Shaping a minibinder against a bacterial SnoaL-like protein

Our target was a bacterial SnoaL-like domain-containing protein, possibly just one domain of it. The site combined helix faces, a short stretch of strand and loops rich in proline and leucine.

Target sequence: MSRTLTRALLVITALFSEVPAMAASPEENRKVITDYYAAYAAGDMSKVADFFADDIEWHIPGHHPLAGTKRGKAEVAAFFQQLGKAGFRAELIALMADENWVIDMHRGWSNREVGNVDTIWVLAFRIENGKIREARNFSYDQAAADTFFWQVYPLKPLPERLAD

Starting binder, 87 residues: MFEQLKAIAEQALEAEDLDDLKEIEESIDEMVEEDEPGEMPEDVQYFLSYLSEIILSAIRGDEEERKYFFEALKNKAKDALEYVDEQ

Predicted structure:
Amino acid sequence: MSRTLTRALLVITALFSEVPAMAASPEENRKVITDYYAAYAAGDMSKVADFFADDIEWHIPGHHPLAGTKRGKAEVAAFFQQLGKAGFRAELIALMADENWVIDMHRGWSNREVGNVDTIWVLAFRIENGKIREARNFSYDQAAADTFFWQVYPLKPLPERLAD
Amino acid sequence: MFEQLKAIAEQALEAEDLDDLKEIEESIDEMVEEDEPGEMPEDVQYFLSYLSEIILSAIRGDEEERKYFFEALKNKAKDALEYVDEQ
């Protein structure tokens, strides 16, 4: 009797010794993005950068002055500081999480003197260890987005560039 | 135009202070002022515009922000060199 109970306890103990923090739940990953959005809305870029993995990749689609892959926290943070000139507003439509992915769908618009855009965007976030490891933007109307970015970030001679 | 973009990107890789940034901006300005309408390839315009926006942000930023923009400038300059090498 006593020998059988001892072996059963050892097996149970081994089964419960798994590393408890190997994977965050989808709900925990979704919270990373909502907390990131709160930090972004507060406008503190150093606080925003704390949500980024050191080796983050952020893929901005299109053929416009700010397009391309941003690599590392410094480049991603710099991109968002530059993006501030575009003055985007956003309205969240849906935020869904499954495994280590969080998918955002939102309306994003801006009305500037030089131009405007109002379209639907999707962001795909891959979360690792509570940080954004990868992000990919999708635009419903990439042609409109490209046009708008060229209107905000035109290549003009000095002194016109300095007039900003 | 590709050789001028290459030279600008090489300057950007070497940039260490505000005087370097201002010099690169002057080089970009010269290239833009000498451009005949419709002669600059769209991808060259993309790289010059993005390099310039990084440089202007670094010039206008404080000392701590400037560190971020120097890193961004280096990375975009590498992208520009890869593009030119493919041409």

Every structure and outcome here was computed, and none came from an assay. At the start, the binder's second helix lay along target residues 155 to 161, its third reached P65, Y153 and K85, and its fourth rested against residues 74 to 81. Each mutant was made from the running best, initially this design.

We begin with Q45S, Y46Q and Y68L. With these replacements, binding was predicted to be far better. Q45 had only grazed the target, whereas the smaller serine settled against its W150. Y46 had touched the target's P65 and hydrogen-bonded to the A67 backbone; glutamine instead lay against H63 and H64, bonding to the H64 backbone. L68 met the target's A77 and A78, small nonpolar partners suited to leucine, where tyrosine had met A74. No single replacement could claim the gain, and all three were carried forward.

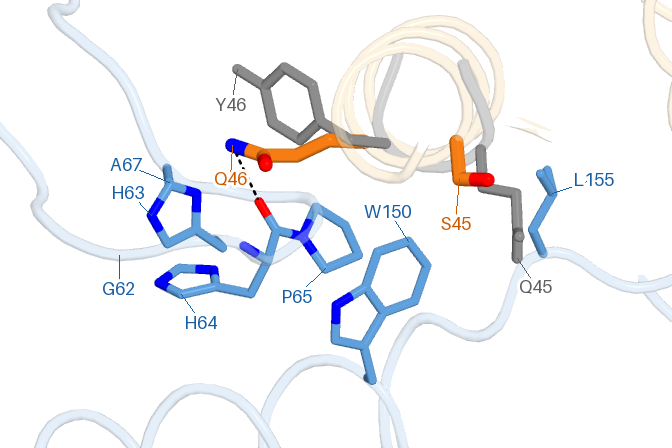
Y46Q and Q45S near target H63, H64, P65 and W150, with old side chains gray, new ones orange and target residues blue. Each close-up shows one of several predicted models, with close polar atoms joined by dashes; only those that persist from model to model count as bonds in the text.

Next came D29E, L48I and L56K, which were expected to weaken the complex greatly. D29 had hydrogen-bonded to the backbone of the target's L158, L48 had touched L155, and L56 had started out against R161. The mutant could not be placed reliably. A longer acid may have overshot the backbone, or lysine may have been repelled by the arginine.

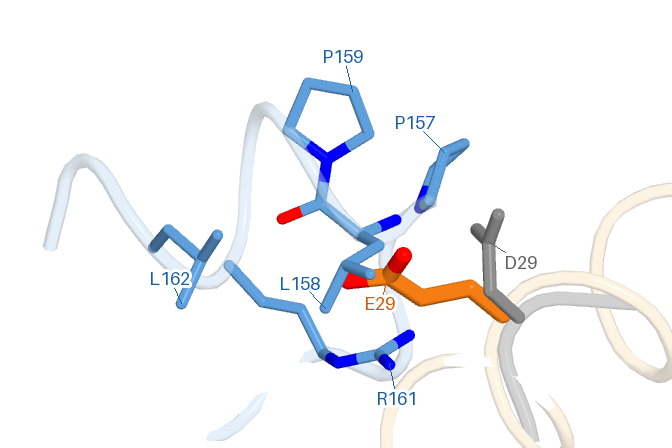
D29E beside target P157, L158 and R161, with the mutant laid onto the earlier pose.

Judged against the running best, E25Q with Q46Y conferred greatly diminished predicted binding. E25 had formed a salt bridge with the target's R161, and Q46 had fitted against H63 and H64. No dependable pose emerged, so either the lost charge or the returning ring could have been responsible.

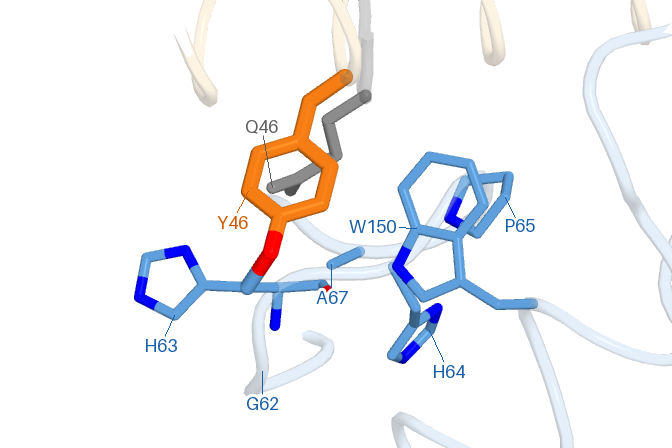
Q46Y near target H63, H64, P65 and A67.

Carrying E25Q and S49V, the binder was predicted to be stronger than the running best. Q25 still touched the target's L158, and although its salt bridge to R161 was gone, the binder's E53 formed one. Valine gave up serine's hydrogen bond to the target's Y153 backbone but nestled among P65, Y153 and L155, a fitting home for a nonpolar side chain. Both replacements were kept. Since E25Q was tolerated here, Q46Y became the likelier cause of the previous loss.

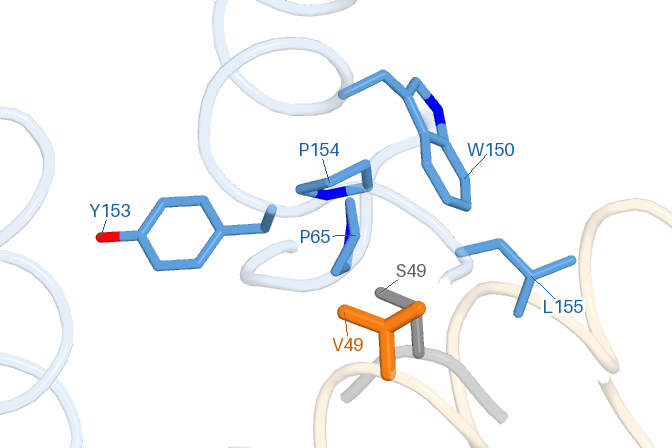
S49V among target P65, Y153 and L155.

The I24V and G61E mutant was set against the running best, and its computed binding was far inferior. Neither position had held a steady contact, and V24 still had none. E61, in a binder loop, gained a hydrogen bond to the target's Q81, but the pose shifted and the binder's E53 lost a backbone hydrogen bond with Q82. Perhaps the loop needed glycine's flexibility.

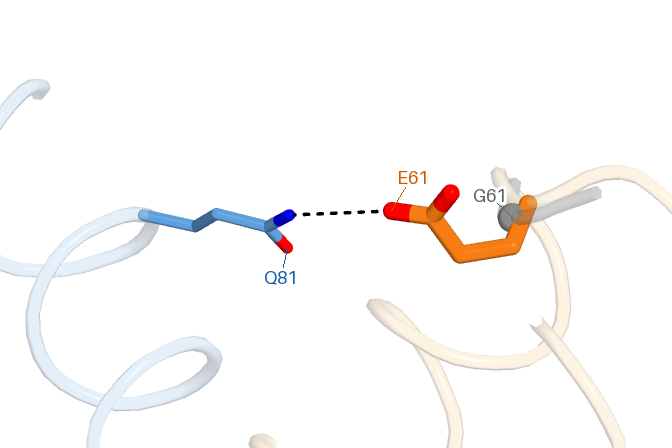
G61E near target Q81, with the old binder laid onto the new pose.

The binder with E42P, S57N and D79G was predicted to underperform the running best by far. E42 had brushed the target's H63 and W150, S57 had brushed Q82, and D79 had sat near the like-charged E75. Those slight contacts did not explain why the mutant found no reliable placement. Proline and glycine can both destabilize helices, which may have mattered more.

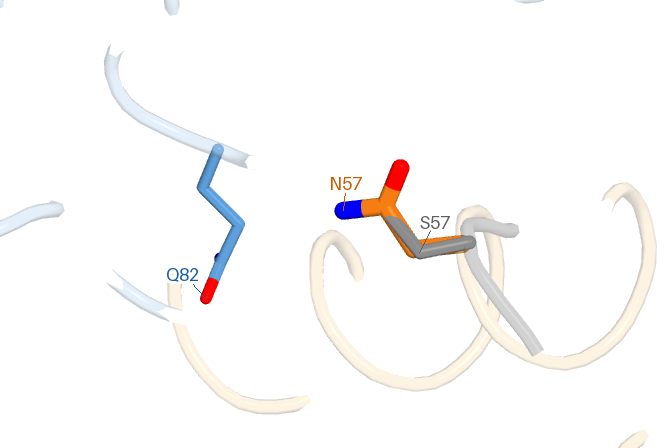
S57N beside target Q82.

With S45V, Q46F and L68F, binding was likely to be much poorer. S45 had lain against the target's W150 and L155, Q46 against H63, H64, P65 and W150, and L68 against A74, A77 and A78. The mutant's position was uncertain. Each replacement added bulk at an existing contact, so crowding was a plausible cause.

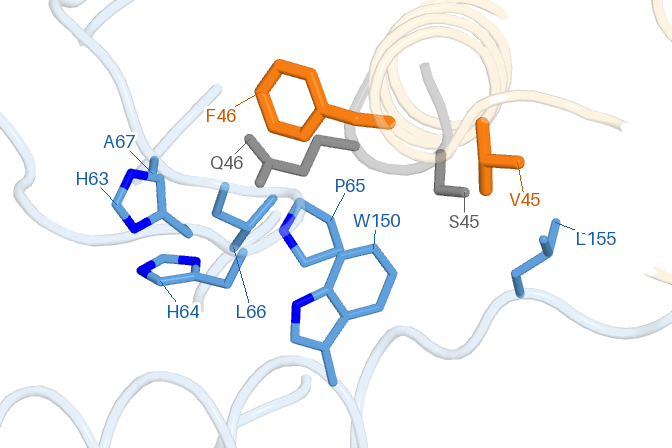
Q46F and S45V near target H63, H64, P65, W150 and L155.

F47K together with I54L was expected to strengthen the complex. Position 47 had no steady target contact before or after, while L54 skimmed the target's A78 as well as the Q82 that isoleucine had skimmed. Elsewhere, the binder's Q46 regained a hydrogen bond to the H64 backbone, and its N75 bonded to the target's E75. The benefit may have been indirect, through how the helices sat. This mutant became the running best.

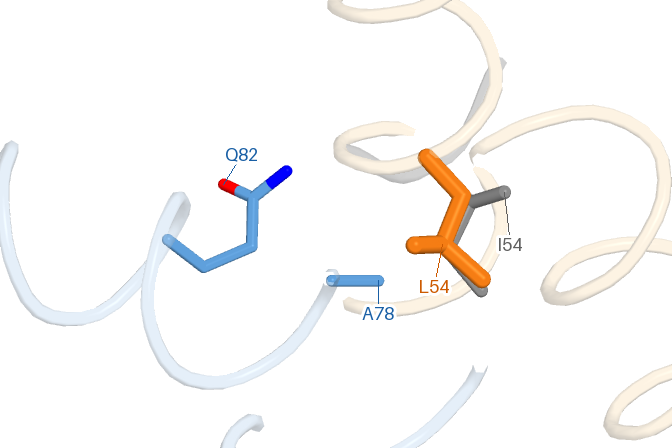
I54L near target A78 and Q82.

Measured by prediction against that design, L56H with F69L conferred improved binding. L56 had touched the target's L158, and the histidine ring reached L162 as well. L69 preserved phenylalanine's contacts with the target's A78 and Q81, so a ring seemed unnecessary there. The binder's Q46 and E53 each lost a hydrogen bond involving backbone, so the contacts only partly explained the gain. Both replacements went forward.

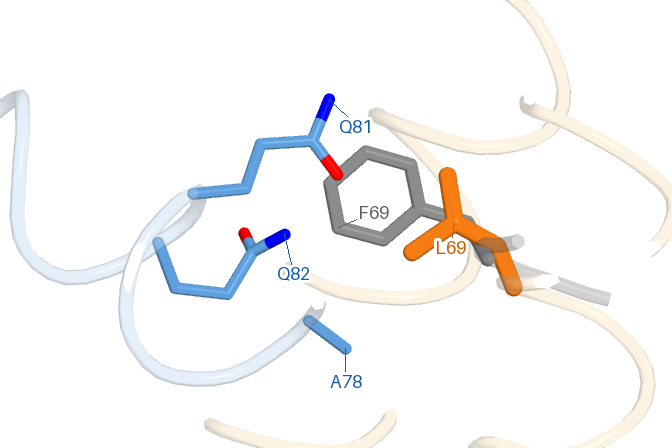
F69L beside target A78, Q81 and Q82.

Carrying E42T and A72Q, the binder was predicted to be far weaker than the running best. E42 had only brushed the target's H63 and W150, and A72 had just reached A74, E75 and A78. No trustworthy pose was obtained. Glutamine may have been too large where the helices approached each other, though E42T could also have contributed.

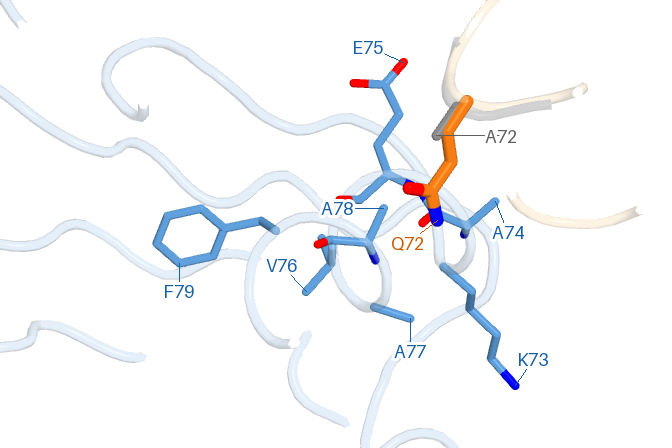
A72Q near target A74, E75 and A78, with the mutant laid onto the earlier pose.

When E65L with L69V was compared with the running best, its modelled binding was far inferior. The binder's L65 still touched the target's Q81 but could not form the hydrogen bond that glutamate had made. The shorter V69 lost leucine's steady contact with A78 and Q81. Both changes plausibly loosened the fourth helix's hold.

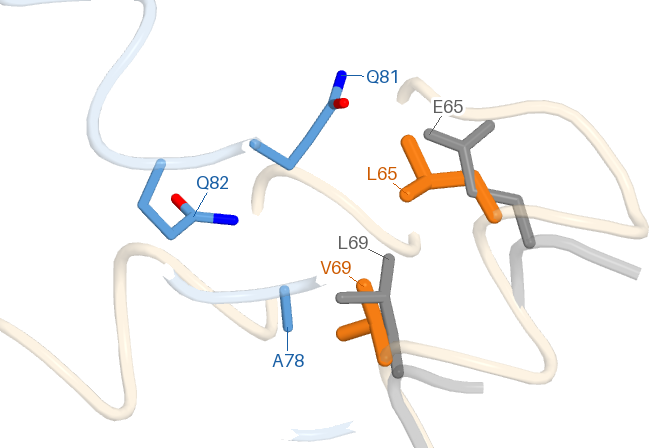
L69V and E65L near target A78, Q81 and Q82.

The binder with Q46Y and V49S was expected to fall far short of the running best. Q46 had lain along the target's H63 to P65 loop, and V49 among P65, Y153 and L155. The mutant had no dependable placement. Both residues had been compatible with a pose in the starting design, so their effect apparently depended on the surrounding sequence.

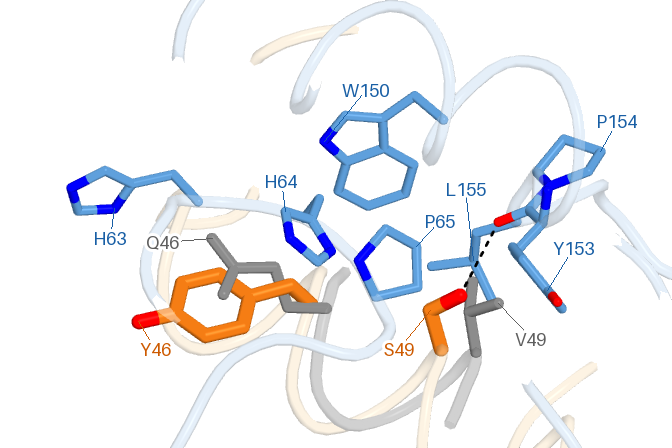
Q46Y and V49S near target H63, H64, P65, Y153 and L155.

If S45M and L54I were made, predicted binding was much poorer. S45 had sat against the target's W150 and L155, and L54 against Q82, but the mutant's contacts could not be established. Isoleucine at 54 had been tolerated earlier, which pointed tentatively to methionine crowding the tryptophan.

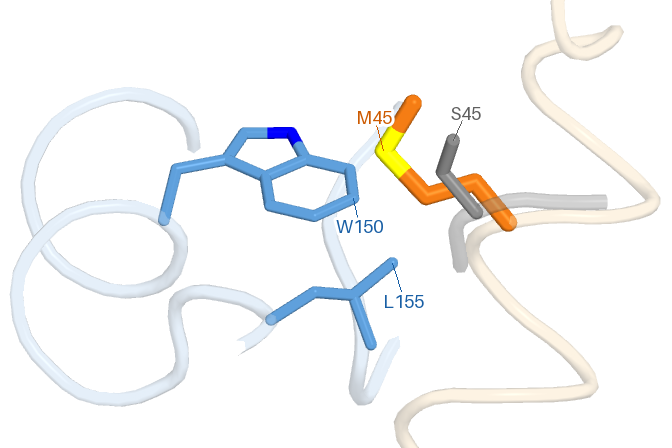
S45M beside target W150 and L155.

Y50R with L69A was expected to weaken the complex severely. Y50 had rested on the target's P65, L66 and Q82, and L69 on A78 and Q81. No reliable arrangement was found. Arginine would bring charge to a partly nonpolar patch near the target's K70, and alanine would probably fall short of leucine's partners, as valine had.

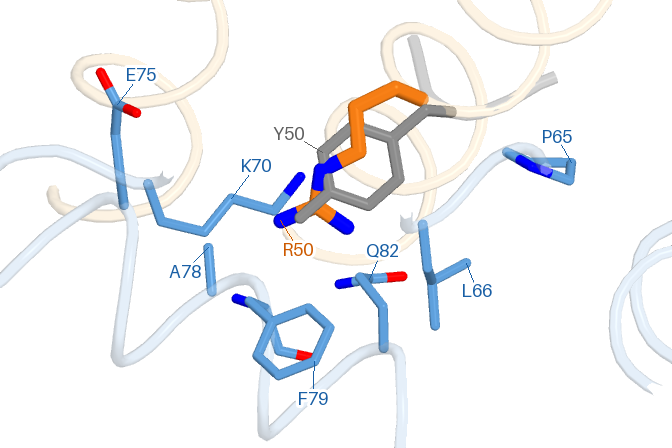
Y50R near target P65, L66, K70 and Q82, with the mutant laid onto the earlier pose.

Judged against the running best, D29Y with S57Y gave greatly diminished computed binding. D29 had touched the target's P157 and hydrogen-bonded to the L158 backbone, while S57 had bonded to Q82. The pose became uncertain, perhaps because large rings could not reproduce these short-range polar contacts.

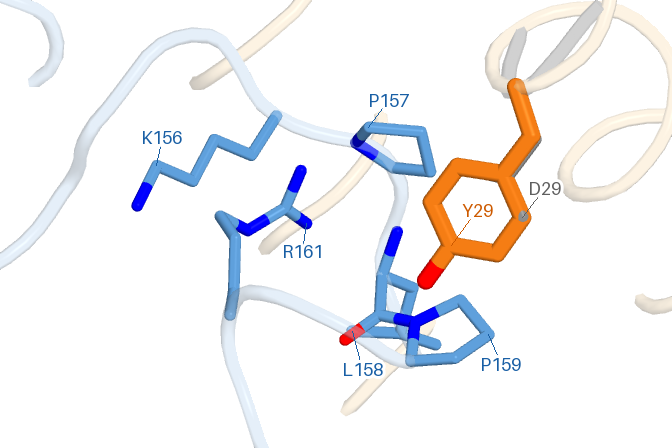
D29Y near target P157 and L158, with the mutant laid onto the earlier pose.

Carrying V32E, Q46M and Y50E, the binder was probably far weaker than the running best, by prediction. V32 had lain along the target's L155, K156 and P157, Q46 along the histidine loop, and Y50 against P65, L66 and Q82. This mutant could not be positioned with confidence. Putting two acids against largely nonpolar surfaces may have been costly, and methionine's part could not be separated.

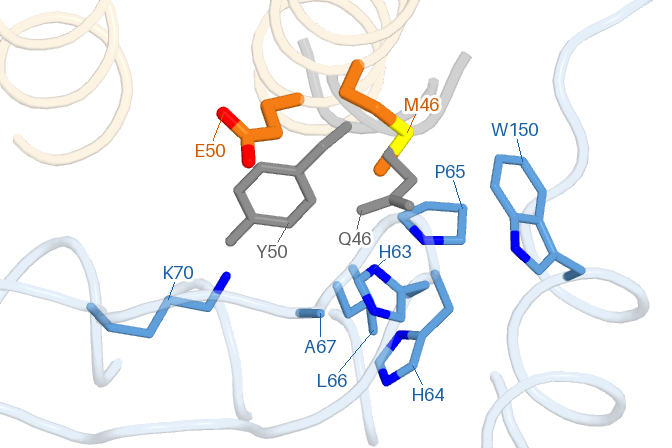
Q46M and Y50E near target H63, H64, P65, L66 and K70.

The overall best was therefore the design reached with L56H and F69L, which also carried E25Q, Q45S, Y46Q, F47K, S49V, I54L and Y68L. It was predicted to bind far better than the start, with a confidently modelled interface.

Final sequence: MFEQLKAIAEQALEAEDLDDLKEIQESIDEMVEEDEPGEMPEDVSQKLVYLSELIHSAIRGDEEERKLLFEALKNKAKDALEYVDEQ

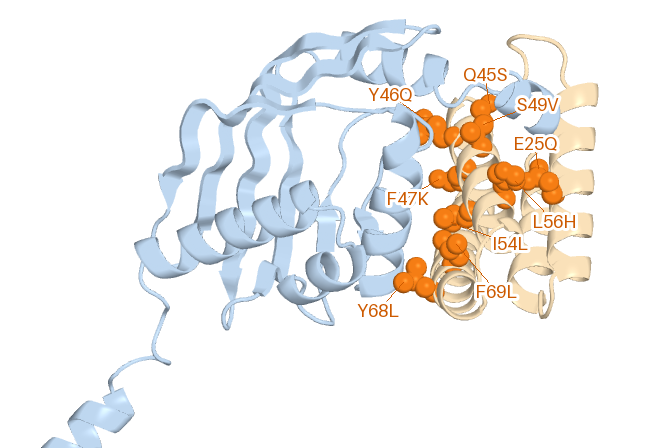
The whole final complex, with the target pale blue, the binder pale orange and side chains that differ from the start as orange spheres.

So what did this target want? Because replacements came in groups, the preferences remain inferences. The predictions favored compact nonpolar side chains, V32 and V49, around the target's L155, and a ring, Y50, against its P65 and L66. They favored a small serine at binder position 45 beside the target's W150, glutamine at 46 along the histidine loop, and histidine at 56 against L158 and L162. On the fourth helix, leucines at 68 and 69 suited the target's alanine-rich face.

Polar contacts completed the favored interface: the binder's D29 with the target's L158 backbone, E53 with K85 and R161, S57 with Q82, and E65 with Q81. The predictions argued against added bulk at binder positions 29, 45, 57 and 72, aromatic rings or methionine at 46, charge at 32 and 50, and anything shorter than leucine at 69. They also counselled against putting proline or glycine into the helices, or replacing the loop glycine at 61.